# Nanobody substitutions against an IraD/Gp25-like protein

The target was an IraD/Gp25-like domain-containing protein from Eubacteriales: MLDVDVTVSDSRFKEHEANTLKQNIIFFCTTPKGSLPQMRGYGLDFTILDEPFSTLRMKATVDIISGVRDYYGVQINDIKVTADENGKTKIKIII

The starting nanobody, numbered sequentially rather than by an antibody scheme, was: EVQLVESGGGVVQPGGSLRLSCVASRITYPIFIMAWYRQTPGNQRDWLATIPYGGKTDYADSVKGRFTVSRDNAKNTVYLQMNSLRPEDTALYYCRDNARGYWGQGTLVTVSS

Predicted complex (target, then binder):
Amino acid sequence: MLDVDVTVSDSRFKEHEANTLKQNIIFFCTTPKGSLPQMRGYGLDFTILDEPFSTLRMKATVDIISGVRDYYGVQINDIKVTADENGKTKIKIII
Amino acid sequence: EVQLVESGGGVVQPGGSLRLSCVASRITYPIFIMAWYRQTPGNQRDWLATIPYGGKTDYADSVKGRFTVSRDNAKNTVYLQMNSLRPEDTALYYCRDNARGYWGQGTLVTVSS
């Protein structure tokens, strides 16, 4: 289960567009790749959640950076993938 | 308030080609994920294609190979190139901003034999 937090600090986005982008990126990160028939490549490969955390962190980071760039044309400035004490994956994204 | 305006519709013979445009205006950042749909009277809108910002598109099987979506991000414009048109392609064609959830007003395409 993923906990995703997105902050949009890029001044090119007005408040409404920043919130729209935030919600879209959260949706991307929480959508299993292949689950949207109209966008088959959209989302994360959720099979990575079965891998050791160091591998999970690397693959999730790559998938999110490339997916956000490819679908939204946005470069992520910082991304951190961590695990909490319950083993829940946390993803923090700064744009 | 985002505005989407489709254009390029018209009357064309079977086997012909037509290029539709969808221009987004009144936005402060470029369009993200865009889609094309069409609708015939009495039916729901049928999905045709989805194009992300980076250009890898998905197509409905009914139009794959005949329709091509492209985009010019500098102009906030997406295009639908329709080739080998058939009478069953007659419909009102809409673009949709999937990221913002907004629809255009539609442009009519008539393929008459």

All structures and binding outcomes described here were computed predictions, not measurements.

The first step put leucine in place of the binder's Ile33 in CDR1 and threonine in place of Ala99 in CDR3, and ranked far worse than the start. Ile33 had nestled among the target's Met39, Tyr42, Tyr71 and Tyr72, while the backbone of Ala99 hydrogen-bonded to target Asn24. The variant could not be placed reliably on the target, and neither substitution could be blamed alone.

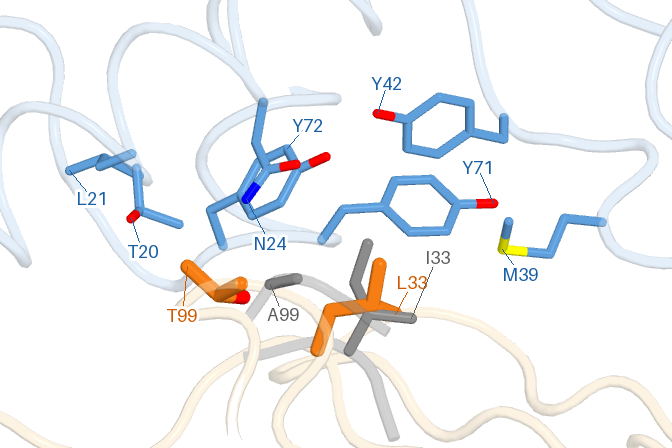
Leucine at 33 and threonine at 99 near target Asn24, Met39, Tyr42, Tyr71 and Tyr72, with old side chains gray, new ones orange and target residues blue. Throughout, dashed lines are the polar contacts of just the one model drawn; the discussion ignores those that don't recur across predictions.

Again from the start, methionine in place of Phe32 in CDR1 and lysine in place of Gly54 in CDR2 improved the modelled interface. Phe32 had touched the target's Phe13, Leu21 and Tyr72, whereas methionine reached only Tyr72. Lys54 kept glycine's backbone hydrogen bond to target Asp70. Elsewhere, binder Tyr53 gained a backbone bond to Asp70, and binder Asp58 lost its salt bridge to target Arg40. The gain could not be assigned to either substitution, and both were carried into the running best.

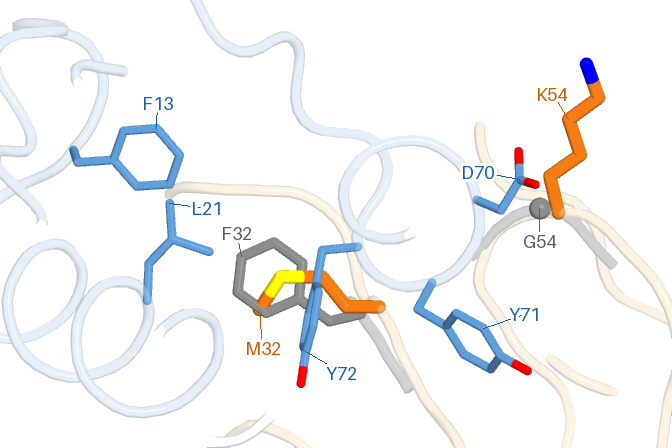
Methionine at 32 and lysine at 54, with target Phe13, Leu21, Asp70 and Tyr72.

Tyrosine in place of Met32 ranked better and became the running best. Its ring lay against the target's Glu17 and Leu21 as well as Tyr72, and its hydroxyl hydrogen-bonded to Glu17. An aromatic ring with a polar tip plausibly suited this hydrophobic patch with an acidic edge. Nearby, binder Tyr29 gained contact with Glu17 and a hydrogen bond to the backbone of target Lys14, while binder Thr28 lost a hydrogen bond to Glu17.

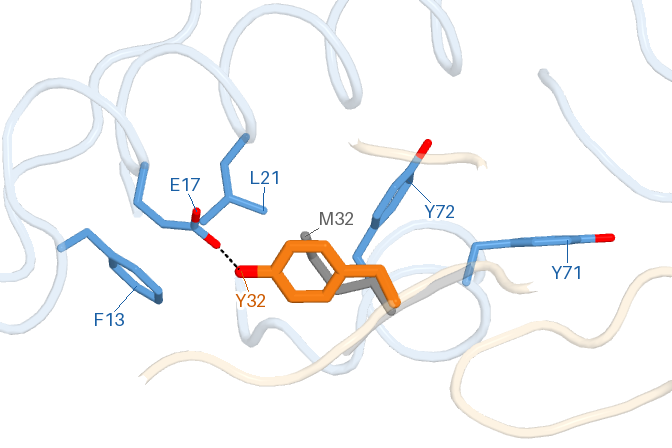
Tyrosine in place of Met32, with target Glu17, Leu21 and Tyr72.

With threonine in place of Arg100 in CDR3, predicted binding was reduced. Arginine had formed a salt bridge with target Glu17, but the short, neutral threonine only grazed target Thr20. Binder Tyr32 also lost its hold on Glu17, which bonded to binder Thr28 instead. The positive charge may have helped to position that glutamate, and Arg100 stayed.

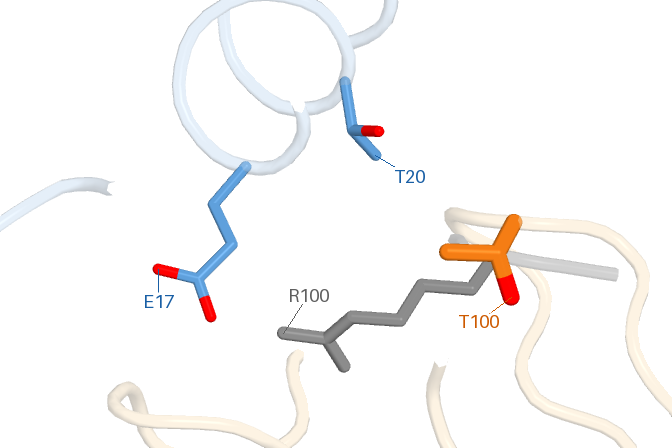
Threonine in place of Arg100, with target Glu17 and Thr20.

Arginine in place of Asp58 in CDR2 ranked far worse. Aspartate had rested against target Gln38, and the variant had no dependable binding geometry. A long, positive side chain might have been crowded or repelled near target Arg40, though no contacts were available to confirm this.

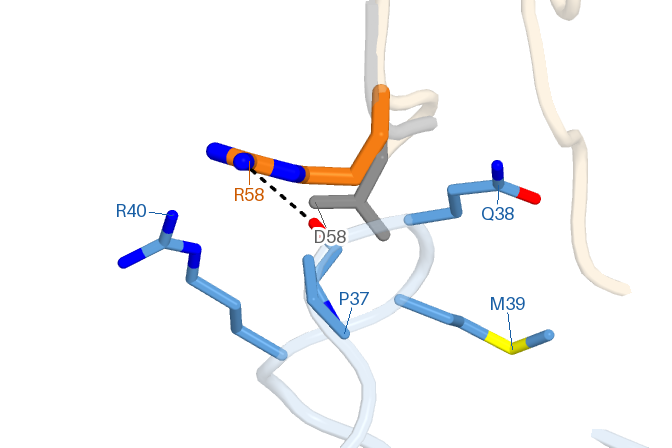
Arginine in place of Asp58, with target Gln38, Met39 and Arg40.

The modelled interface deteriorated sharply with leucine in place of Tyr32. Leucine touched target Tyr72 but gave up Glu17 and Leu21, and binder Tyr29 lost its bond to target Lys14. Like methionine before it, leucine seemed to lack the reach and polar tip to span the patch.

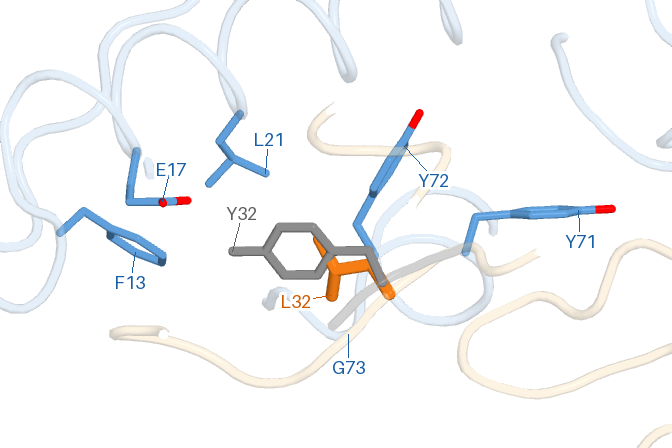
Leucine in place of Tyr32, with target Glu17, Leu21 and Tyr72.

The next step, arginine in place of Tyr32, greatly reduced predicted binding. Arginine formed a salt bridge with target Glu17, lay against Leu21 and Tyr72, and hydrogen-bonded to the Tyr72 backbone, so its own contacts did not explain the result. The cost may have fallen on its neighbours: binder Tyr29 lost touch with target Phe13 and its bond to Lys14, and binder Tyr53 no longer leaned on target Tyr71.

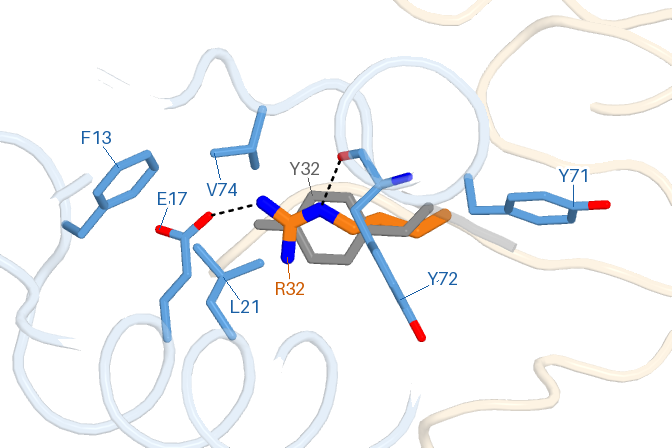
Arginine in place of Tyr32, with target Phe13, Glu17, Leu21 and Tyr72.

Serine in place of Tyr53 in CDR2 ranked far worse than the running best. The backbone hydrogen bonds to target Asp70 and Tyr71 survived, and serine added a bond to the backbone of Gly73. However, packing against Tyr71 and Gly73 disappeared, suggesting that a small polar group could not make up for the surface the ring had covered.

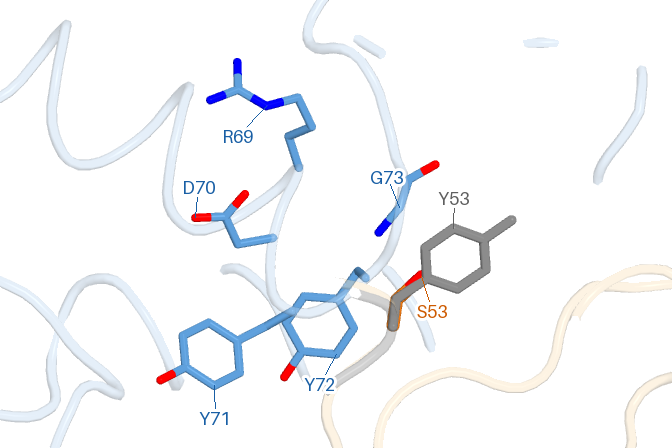
Serine in place of Tyr53, with target Asp70, Tyr71, Tyr72 and Gly73.

When glutamate went in place of Pro52 in CDR2, predicted binding was severely reduced. Proline had sat against target Tyr71, and no trustworthy placement emerged for the variant. Glutamate probably both loosened the loop and brought a charge to an aromatic surface beside the target's acidic Asp70.

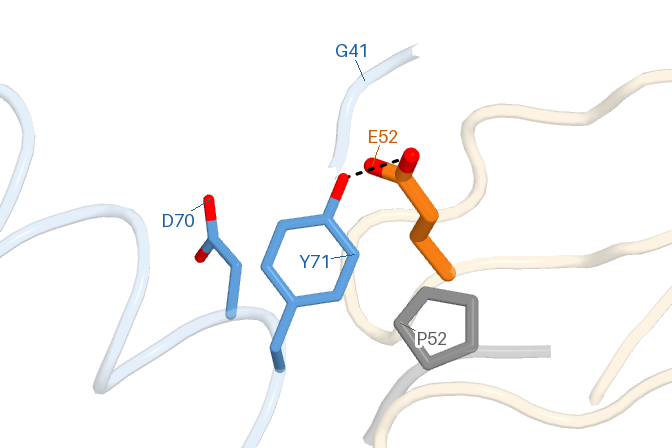
Glutamate in place of Pro52, with target Gly41, Asp70 and Tyr71.

Phenylalanine in place of Tyr29 in CDR1 ranked worse. The ring still met the target's Phe13 and Glu17 and now reached Arg12, but the hydrogen bond to the Lys14 backbone vanished along with the hydroxyl.

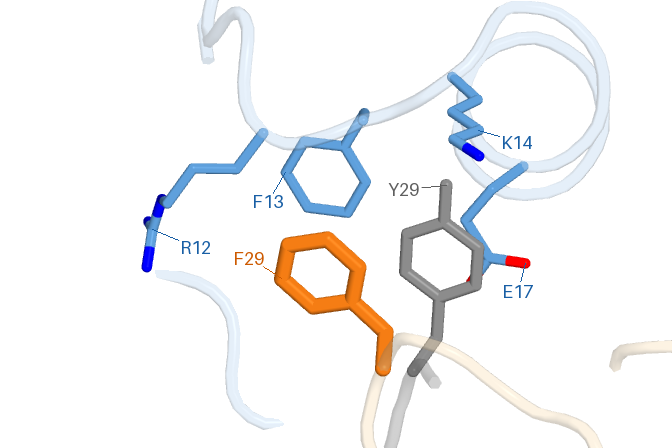
Phenylalanine in place of Tyr29, with target Arg12, Phe13, Lys14 and Glu17.

Histidine in place of Tyr29 also reduced predicted binding. This smaller, more polar ring kept contact with target Phe13 and Glu17 but made no bond to Lys14. The running best retained its tyrosine.

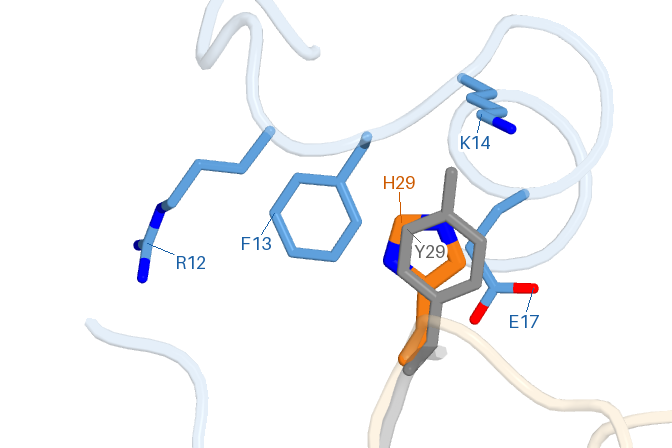
Histidine in place of Tyr29, with target Phe13, Lys14 and Glu17.

Serine in place of Thr50 in CDR2 left predicted binding essentially unchanged and was not adopted. Serine preserved the hydrogen bond to the backbone of target Gln38 but lost contact with Met39, so threonine's extra methyl group appeared to contribute little.

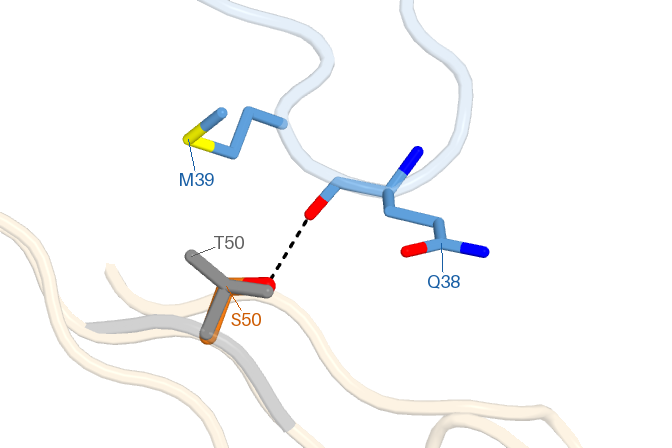
Serine in place of Thr50, with target Gln38 and Met39.

With phenylalanine in place of Tyr32 and methionine in place of Tyr53, the modelled interface deteriorated. Phe32 touched target Tyr72 but neither Glu17 nor Leu21. Met53 maintained the backbone bonds while losing the packing against target Tyr71. Either loss could have mattered, and this step did not separate them.

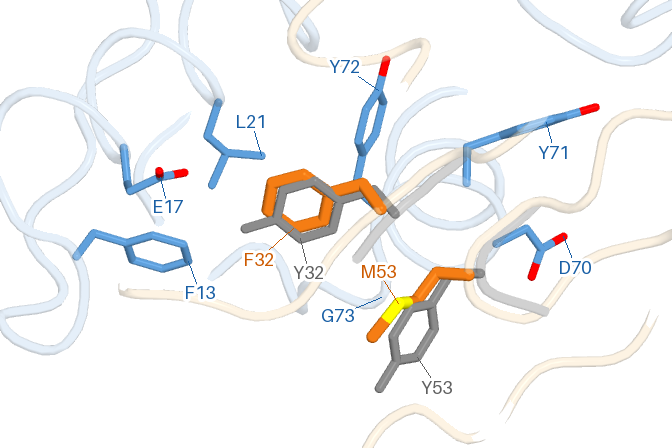
Phenylalanine at 32 and methionine at 53, with target Glu17, Leu21, Tyr71 and Tyr72.

Phenylalanine in place of Tyr29, combined with phenylalanine in place of Lys54, ranked far worse. Phe29 now touched only target Glu17. Lys54 had lain against target Arg69 and Asp70; Phe54 kept those contacts, added Gly73 and removed the positive charge beside Arg69, although binder Tyr53 lost its packing against target Tyr71. Since Phe29 alone had cost less, the substitution at 54 probably added to the damage, despite relieving an apparent repulsion.

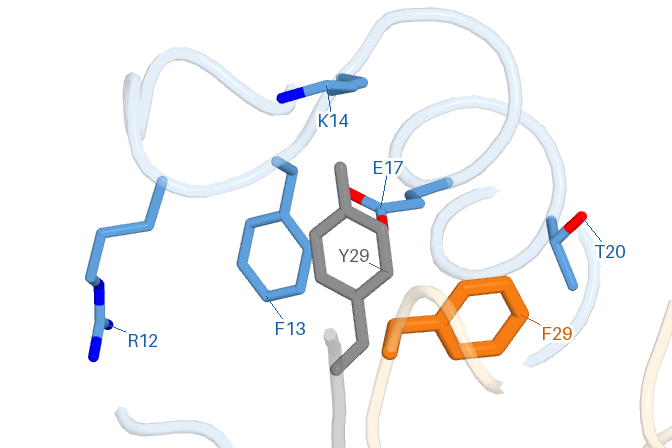
Phenylalanine in place of Tyr29, with target Phe13, Lys14, Glu17 and Thr20.

Serine in place of Tyr29 ranked about the same, and the running best stood. Serine touched target Phe13 and Glu17 without bonding to Lys14, so losing that bond could not by itself explain why phenylalanine and histidine had fared worse. Binder Tyr32 also lost its contacts with target Glu17 and Leu21. The contacts did not account for this tolerance.

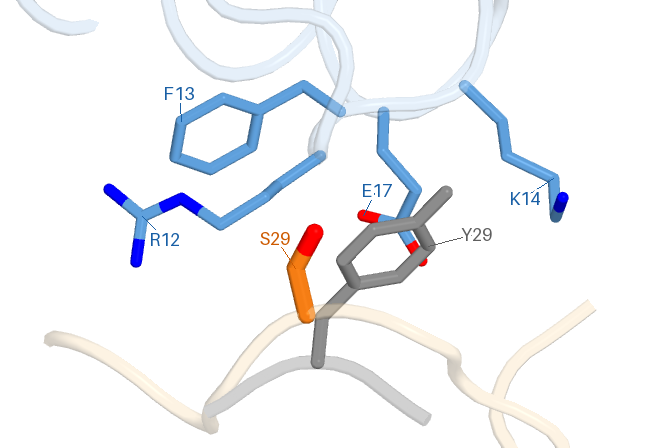
Serine in place of Tyr29, with target Phe13, Lys14 and Glu17.

Glutamate in place of Tyr32 together with tryptophan in place of Tyr53 made the modelled interface deteriorate greatly. Glu32 touched only target Tyr72, while Trp53 kept tyrosine's packing partners but lost the backbone bond to target Tyr71. A negative charge near target Glu17, or an oversized ring disturbing the backbone pairing, could have been responsible.

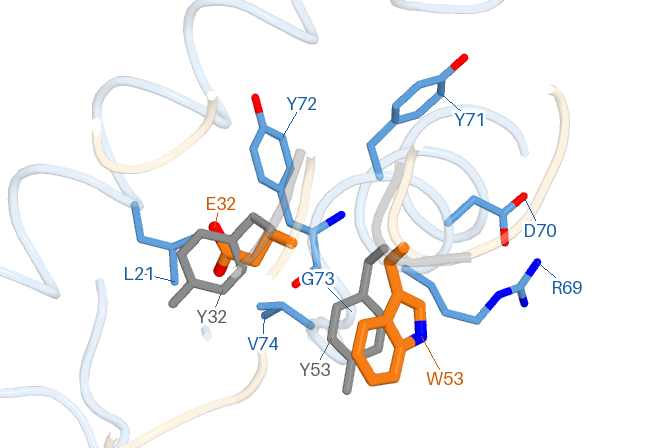
Glutamate at 32 and tryptophan at 53, with target Leu21, Asp70, Tyr71 and Tyr72.

The best design overall came from the third step, with tyrosine in place of the original Phe32 and lysine in place of Gly54. It ranked better than the start, and its interface was predicted with confidence.

Its sequence was: EVQLVESGGGVVQPGGSLRLSCVASRITYPIYIMAWYRQTPGNQRDWLATIPYKGKTDYADSVKGRFTVSRDNAKNTVYLQMNSLRPEDTALYYCRDNARGYWGQGTLVTVSS

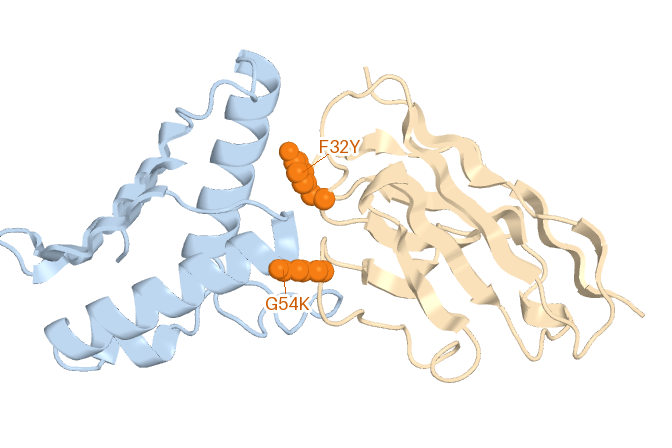
The whole final complex, with the target pale blue, the binder pale orange and side chains that differ from the start as orange spheres.

Against this target, the predictions favored a binder that covered the target's Tyr71 and Tyr72 with hydrophobic side chains, supplied by Tyr32, Ile33, Pro52 and Tyr53, and paired the backbone of residues 53 and 54 with the target's Asp70 to Tyr71 stretch. Tyrosine was the preferred residue tried at both 32 and 53. Around target Glu17, they favored a positive partner at binder position 100 and the polar-tipped ring at 32, although that ring's hydrogen bond was not always needed. Binder position 50 accepted either small hydroxyl side chain, position 29 accepted tyrosine or serine, and lysine served at 54, though it was never tested alone.

The predictions disfavored leucine or arginine at binder position 32, serine at 53, glutamate at 52, arginine at 58, threonine at 100, and phenylalanine or histidine at 29. Leucine at 33, threonine at 99, phenylalanine at 54, phenylalanine or glutamate at 32, and methionine or tryptophan at 53 were introduced only in pairs, so the evidence against each was weaker. A new salt bridge or hydrogen bond was not enough to earn a better ranking when packing against the target's Tyr71 was lost.